Student: The target is the transcription antitermination factor NusB from Candidatus Roizmanbacteria.

Target sequence: MISMDIRHDQRIKIIQELYRNTFFAKDSPPSLAVAKTRDIIENATQINDYIKKYAQKFPIEKIAKVDLAILQLAVYELVFEKKEPPKVIINEAIELAKEMGSGRSFAFINAVLGKIYQQHYAGQPKKT

Starting minibinder: SILDEIINLKKKFDEGKVKDPFEFLKKMIQLITQLEESGNEELAEKYKKIFKEYYKKIEKKEQ

Co-folded model of the target and the binder:
């Protein structure tokens, strides 16, 4: 039986790889078990620009490293890969934040991803 | 305390009592993040270096 848990476990592995990657010099990158992690790292400049734009309260350097890794994966899936429904991607990011982050991680991640979702997937502007 | 939890987790790994290295790394990240959030940056930086060492050790076993 191919389990939906395999996709969740792959996301955890990607986040662990992204998390530890912050501790390596760029000229000596760690080996990567998941190909998607390489794609995220190769697009890190554009991905981080999205995070900077929508995480306005916190410079990217002050975002907790696990929160940054979760956001990098979610932004990649939402904006670059576009293979899964956006609400699935966001719900997974929130669950990963609960599992790997602090008590404040999921609210922060939800706020950032909600803004990105509005920009890229909301079909209609919300009335004020 | 967060510090007590991470010391105990490290001790359990060092004693060979961790059965799932994947869950060990996941829990360690969570505790380090709690240190960051609480303003314990020096402790958080210490345990990030320790995390890197454990990740490397686990990675070698999987290869």
């Amino acid at each position: 039986m191919i389990s939906m848990d395999i996709r969740h476990d792959q996301r955890i592995k990607i986040i662990q790889e992204l998390y530890r990657n912050t501790f390596f010099a760029k000229d000596s990158p760690p080996s990567l078990a998941v190909a998607k992690t390489r794609d995220i790292i190769e697009n890190a400049t554009q991905i981080n620009d999205y995070i900077k734009k929508y995480a306005q309260k916190f410079p990217i350097e002050k975002i907790a490293k696990v929160d940054l890794a979760i956001l990098q994966l979610a932004v990649y899936e939402l904006v670059f890969e576009k293979k899964e429904p956006p609400k699935v991607i966001i719900n997974e990011a929130i669950e990963l934040a609960k599992e790997m982050g602090s008590g404040r991680s999921f609210a922060f991640i939800n706020a950032v991803l909600g803004k990105i979702y509005q920009q890229h997937y909301a079909g209609q502007p919300k009335k004020t | 305390s967060i510090l007590d939890e991470i010391i105990n987790l490290k001790k359990k790994f060092d004693e060979g009592k961790v059965k799932d290295p994947f869950e060990f790394l996941k829990k360690m990240i969570q505790l380090i993040t709690q240190l960051e959030e609480s303003g314990n940056e020096e402790l958080a930086e210490k345990y990030k270096k320790i995390f890197k060492e454990y990740y490397k050790k686990i990675e070698k076993k999987e290869q």

None of these binders has been made or assayed, so every structure and binding effect here is a prediction.

What does Q63->D do to the binder?

Tutor: It is predicted to be tolerated, with no real change in rank. Position 63 is the binder's C-terminal tail, where neither glutamine nor aspartate keeps a lasting contact with the target. Elsewhere, binder E37 stops resting against target R104, at no apparent cost. The starting design remains the running best.

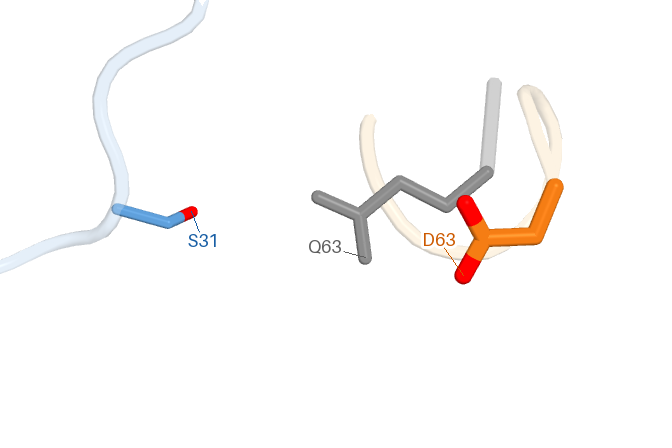
Q63->D and target S31, with the old side chain in gray, the new one in orange and the target in blue. Each close-up shows one of several predicted models, with close polar atoms joined by dashes; only those that persist from model to model count as bonds in the text.

Student: What about I29->A, in helix 2?

Tutor: This mutant ranks far lower. The isoleucine nestles among target Q16, Y19, V66 and M100, a largely nonpolar patch. With alanine, the binder cannot be placed reliably, so there are no new contacts to describe. A lone methyl group probably leaves too much of the patch uncovered. I29 stays.

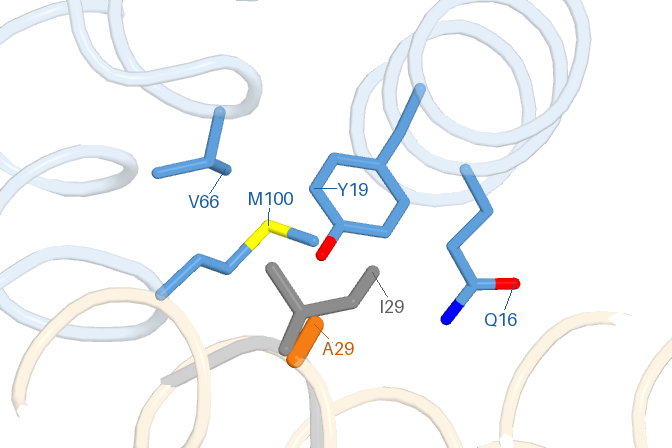
I29->A, overlaid on the earlier design's pose, with target Q16, Y19, V66 and M100.

Student: How does K56->D, in helix 3, fare?

Tutor: It is predicted to boost binding. The lysine has no stable partner on the target, whereas the aspartate forms a salt bridge with target R20. Binder K52 also settles against that arginine, while binder E59 gives up its own bridge to it and a hydrogen bond to target S31. Trading a positive charge for a negative one beside R20 seems to outweigh those losses. This mutant becomes the running best.

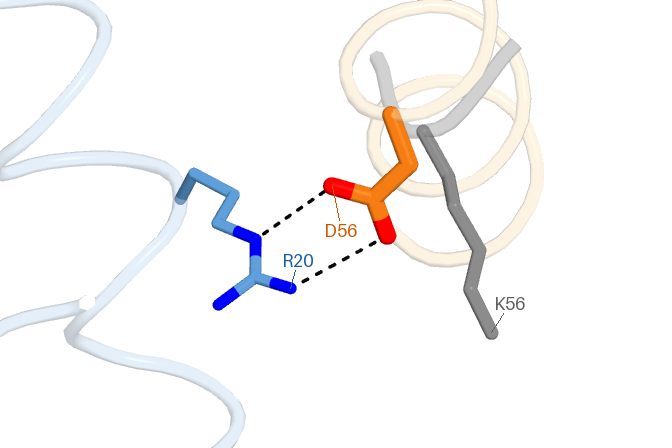
K56->D with target R20.

Student: And the same replacement a turn earlier, K52->D?

Tutor: The rank hardly moves. The lysine lies against target R20 and F24, close to the arginine's like charge. Aspartate keeps the F24 contact and makes a salt bridge with R20. However, binder L25 and I29 lose touch with target Q16, and binder Y55 with target E17, which may cancel the gain. The running best keeps K52.

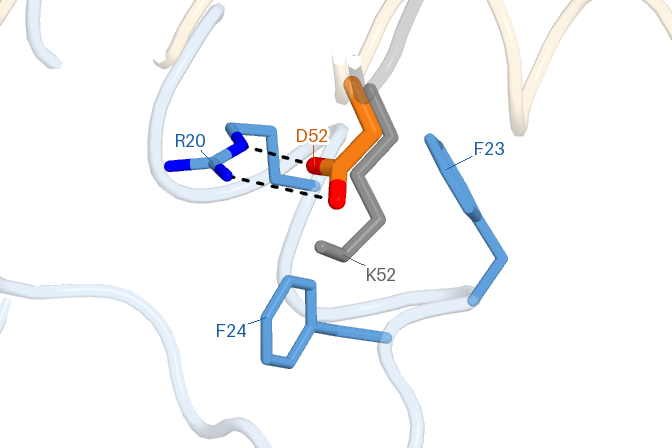
K52->D with target R20, F23 and F24.

Student: What happens with Y55->A, also in helix 3?

Tutor: The mutant is predicted to bind more weakly. The tyrosine spans target Q16, E17 and R20, and alanine reaches only R20. Binder E59 regains its salt bridge with that arginine, but this apparently cannot make up for the surface the ring covers. The replacement is dropped.

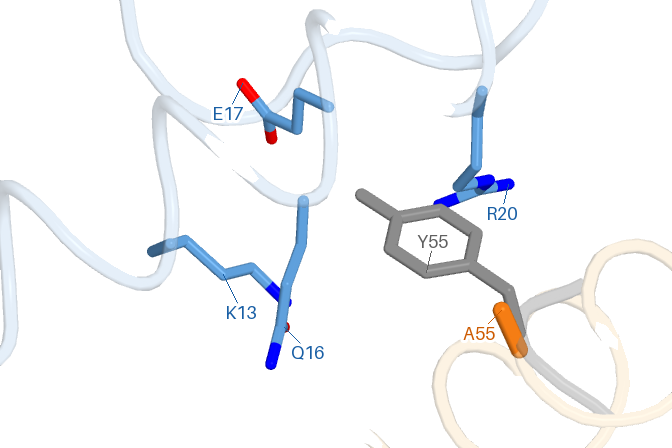
Y55->A with target K13, Q16, E17 and R20.

Student: Back in helix 2, what does I29->N do?

Tutor: It is predicted to be very damaging. The isoleucine's fit against target Q16, Y19, V66 and M100 gives way to a complex too uncertain to interpret. Asparagine is nearer to isoleucine in size than alanine is, but its amide is costly to bury without hydrogen-bond partners, which is a likely problem here. The running best is unchanged.

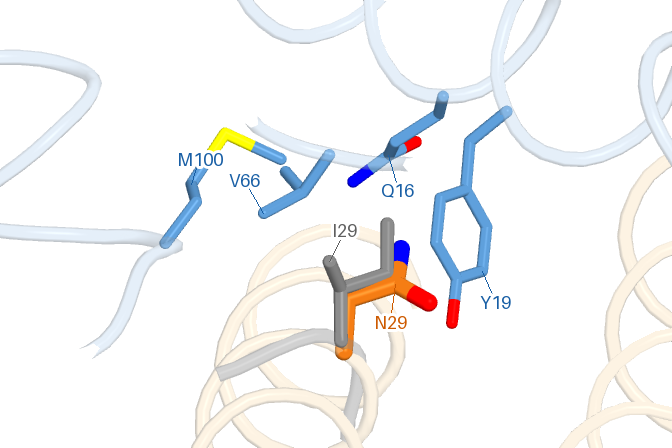
I29->N, superimposed on the earlier design's pose, with target Q16, Y19, V66 and M100.

Student: And I29->S?

Tutor: It ranks lower, though the drop is smaller than with alanine or asparagine. Serine still touches target Y19 and hydrogen-bonds to the backbone of target M100, but the packing against Q16, V66 and M100 is gone. Binder F22 also leaves target I12. The hydrogen bond may soften the loss, yet all three replacements suggest that this site favors a substantial hydrophobic side chain. Isoleucine is kept.

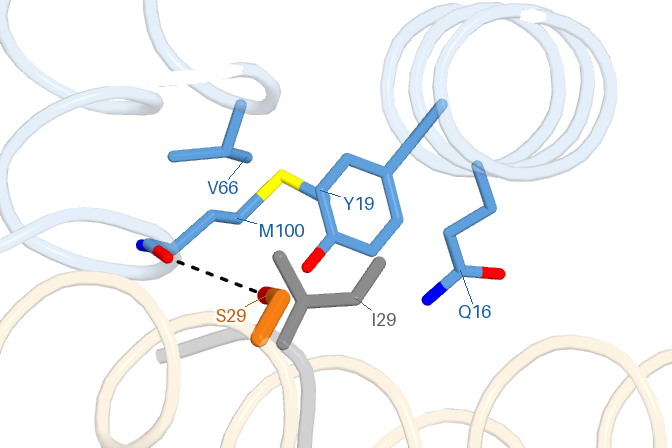
I29->S with target Q16, Y19, V66 and M100.

Student: How does F51->M, in helix 3, compare with the running best?

Tutor: It is predicted to diminish binding sharply. The phenylalanine rests on target Y19 and R20, while methionine meets target F23 instead. On helix 2, binder I29 loses its packing with target M100, and binder Q30 its backbone hydrogen bond to the same residue. New links from binder Y55 to the target Q16 backbone and from binder E59 to R20 do not rescue it. The rigid ring may help seat both helices in a way a flexible chain cannot, and F51 stays.

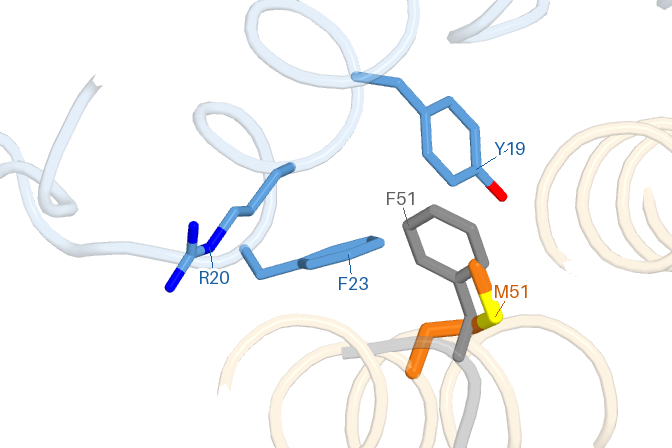
F51->M with target Y19, R20 and F23.

Student: What is the prediction for K52->W?

Tutor: This mutant ranks lower and is set aside. Tryptophan touches the same target residues as lysine, R20 and F24, and removes the like charge beside the arginine, so the contacts do not explain the drop. The bulky ring may simply be hard to accommodate.

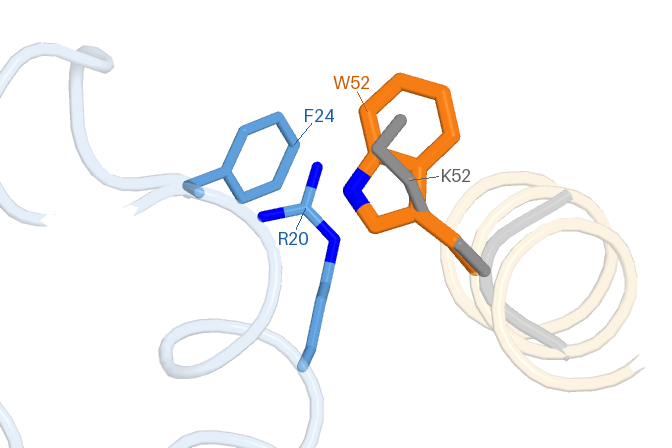
K52->W with target R20 and F24.

Student: What about T33->D, in helix 2?

Tutor: That replacement is predicted to be tolerated, without a gain. Threonine sits against target V66, G101 and S102. Aspartate keeps the V66 contact and hydrogen-bonds to both the backbone and side chain of S102, but it also brings a negative charge near target D67. The bonds and the repulsion plausibly offset each other. The running best keeps T33.

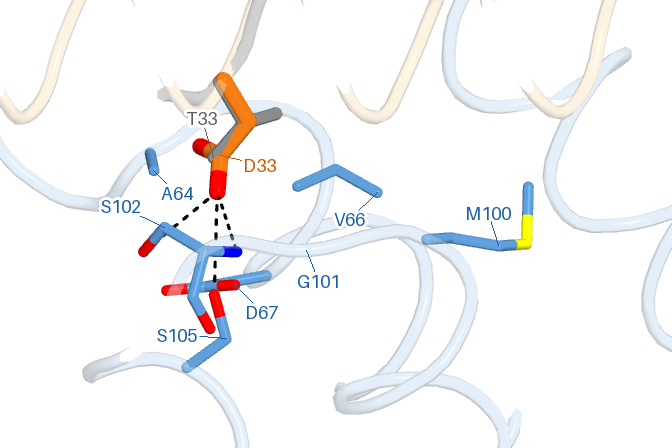
T33->D with target residues including V66, D67, G101 and S102.

Student: What does K48->G do in helix 3?

Tutor: It is predicted to be advantageous. The lysine leans on target F23, which glycine only grazes. In its place, binder E45 and K49 both meet that ring, and binder E36 gains a salt bridge with target K65. Glycine usually costs a helix some stability, but here removing a long, positive side chain may let its neighbors approach the target. G48 joins D56 in the running best.

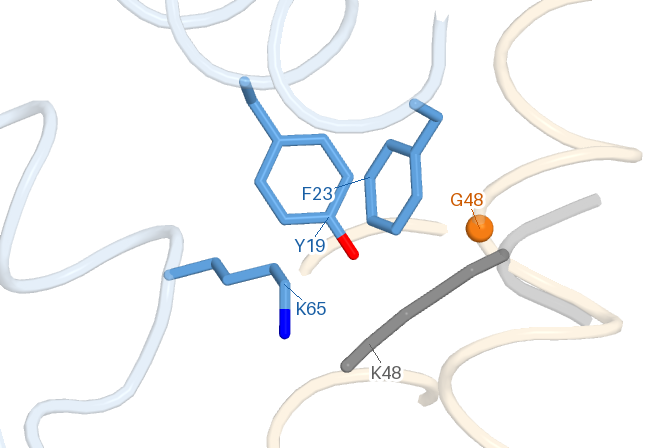
K48->G with target Y19, F23 and K65.

Student: How does K26->Y, in helix 2, turn out?

Tutor: The mutant is predicted to bind much more weakly. Lysine does two jobs here: its hydrocarbon stem lies along target I12, E99 and M100, and its charged tip pairs with E99. Tyrosine retains only the M100 contact. Binder Q30 gains a hydrogen bond to the E99 backbone, but binder T33 and K49 come away from target G101 and F23, respectively. A stiff, neutral ring seems a poor substitute for lysine's reach and charge, so K26 remains.

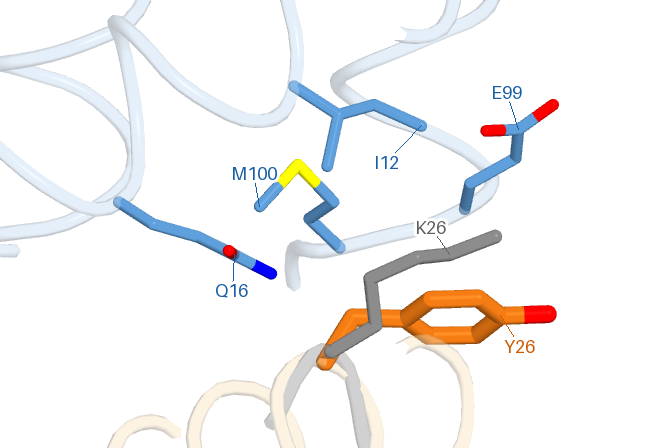
K26->Y with target I12, Q16, E99 and M100.

Student: And Q30->M, one turn along?

Tutor: It ranks about level with the running best and is not carried forward. Both side chains lie against target M100, although the mutant lacks the backbone-to-backbone hydrogen bond with that residue. This suggests that the glutamine's amide is dispensable when a chain of similar length supplies the packing.

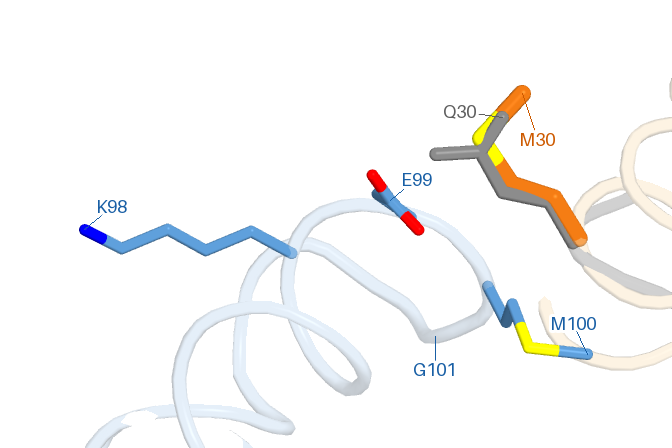
Q30->M with target K98, E99, M100 and G101.

Student: What happens with T33->F?

Tutor: It is predicted to be strongly damaging. The ring adds target A64 and S102 to the threonine's contacts with V66 and G101, and binder Q30 gains a hydrogen bond to the target E99 backbone. But binder K26 loses target M100, and binder E36 loses both target A64 and its hydrogen bond to the target K65 backbone. Since the compact aspartate is tolerated, the likely trouble is bulk that displaces neighboring contacts. Threonine stays.

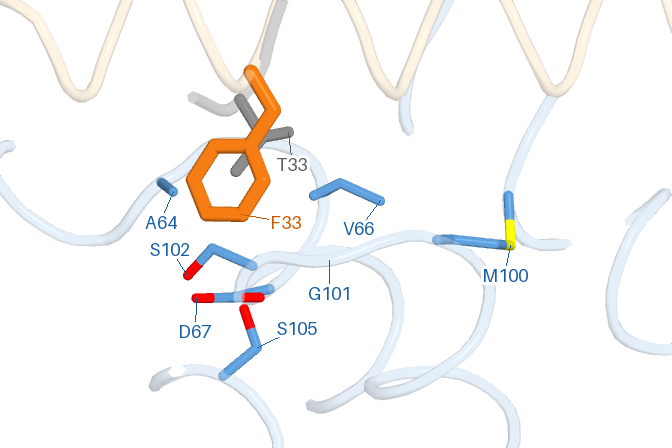
T33->F with target residues including A64, V66, G101 and S102.

Student: What about Y55->F, in helix 3?

Tutor: This mutant is predicted to bind more tightly. Phenylalanine covers target Q16, E17 and R20 just as tyrosine does. Elsewhere, binder F22 gains contact with target K13 and a backbone hydrogen bond to Q16. Against that, the salt bridges from binder E36 to target K65 and binder E59 to K13 disappear, and E59 ends up near the like charge of target E17. These mixed changes do not clearly explain the gain, but alongside the alanine mutant they suggest that the ring matters and the hydroxyl is unnecessary. F55 enters the running best.

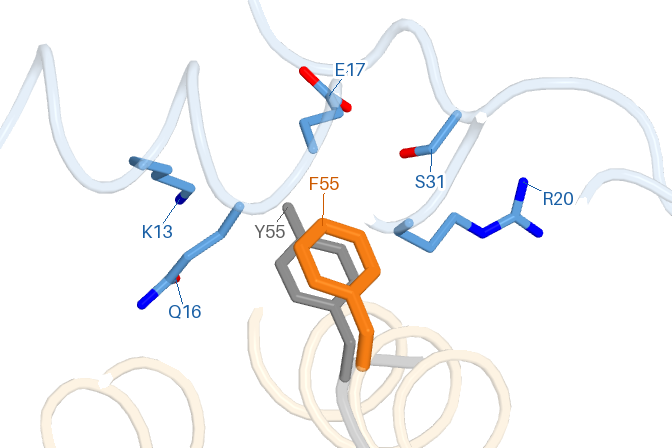
Y55->F with target K13, Q16, E17, R20 and S31.

Student: How does K52->A fare?

Tutor: Predicted binding is essentially unchanged. In the running best, the lysine touches target R20 and F23 and hydrogen-bonds to target S28, while alanine touches only target F24. Binder F22 loses its links to target K13 and Q16, and binder E59 trades a hydrogen bond with target S31 for a salt bridge with K13. Relief from the like charge beside R20 may balance the lost contacts. K52 is retained.

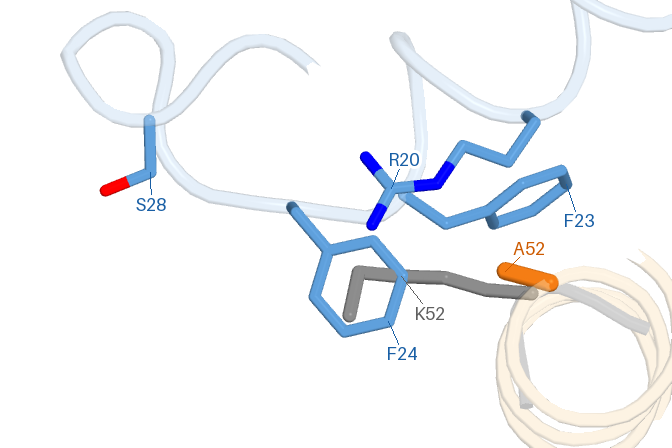
K52->A with target R20, F23, F24 and S28.

Student: And G48->L?

Tutor: It is predicted to diminish binding. Where glycine merely brushes target F23, leucine reaches target Y19, F23 and K65, and binder E36 regains its bridge to K65. Yet binder E45 loses F23, and binder E59 its hydrogen bond to target S31. Both lysine and leucine rank below glycine, so leaving room here seems more useful than adding direct contacts. G48 stays.

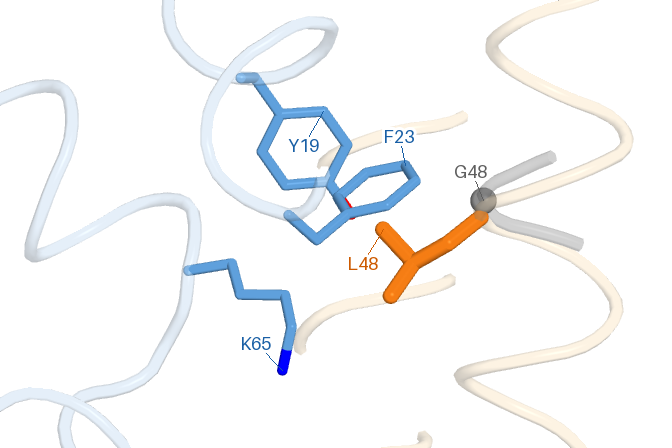
G48->L with target Y19, F23 and K65.

Student: Which design is best overall?

Tutor: The one combining K56->D, K48->G and Y55->F, all in helix 3. It ranks far higher than the starting design, and its interface is predicted with confidence.

Final sequence: SILDEIINLKKKFDEGKVKDPFEFLKKMIQLITQLEESGNEELAEKYGKIFKEYFDKIEKKEQ

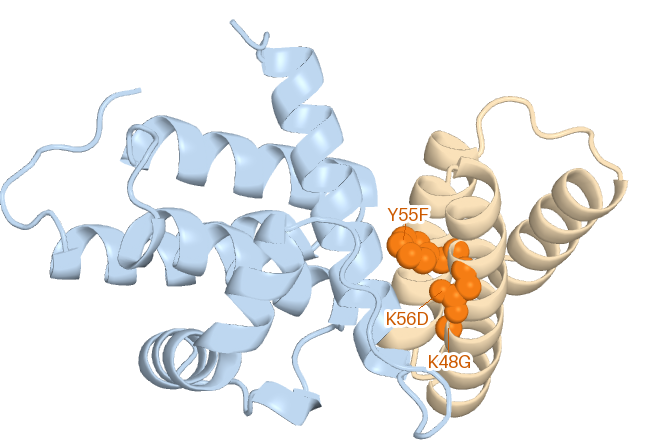
The whole final complex, with the target in pale blue, the binder in pale orange and the side chains that differ from the start as orange spheres.

Student: So what does this target want from a binder?

Tutor: On binder helix 2, the predictions favor a substantial hydrophobic residue at 29, with isoleucine against target Q16, Y19 and V66. They favor lysine at 26, which lies across target I12 and M100 and pairs with target E99. Position 33 suits a compact side chain, threonine or aspartate, and position 30 accepts glutamine or methionine.

On helix 3, they favor phenylalanine at 51 and 55, together covering target Q16, E17, Y19 and R20. Aspartate at 56 complements the charge of R20, and glycine at 48 leaves space beside target F23. Position 52 is more permissive, taking lysine, aspartate or alanine about equally.

The predictions argue against small or polar residues at 29, tyrosine at 26, removing the ring at 51 or 55, and adding bulk at 33, 48 or 52. An extra contact or salt bridge is no guarantee of a predicted gain, so judge each replacement by what happens to the rest of the interface as well.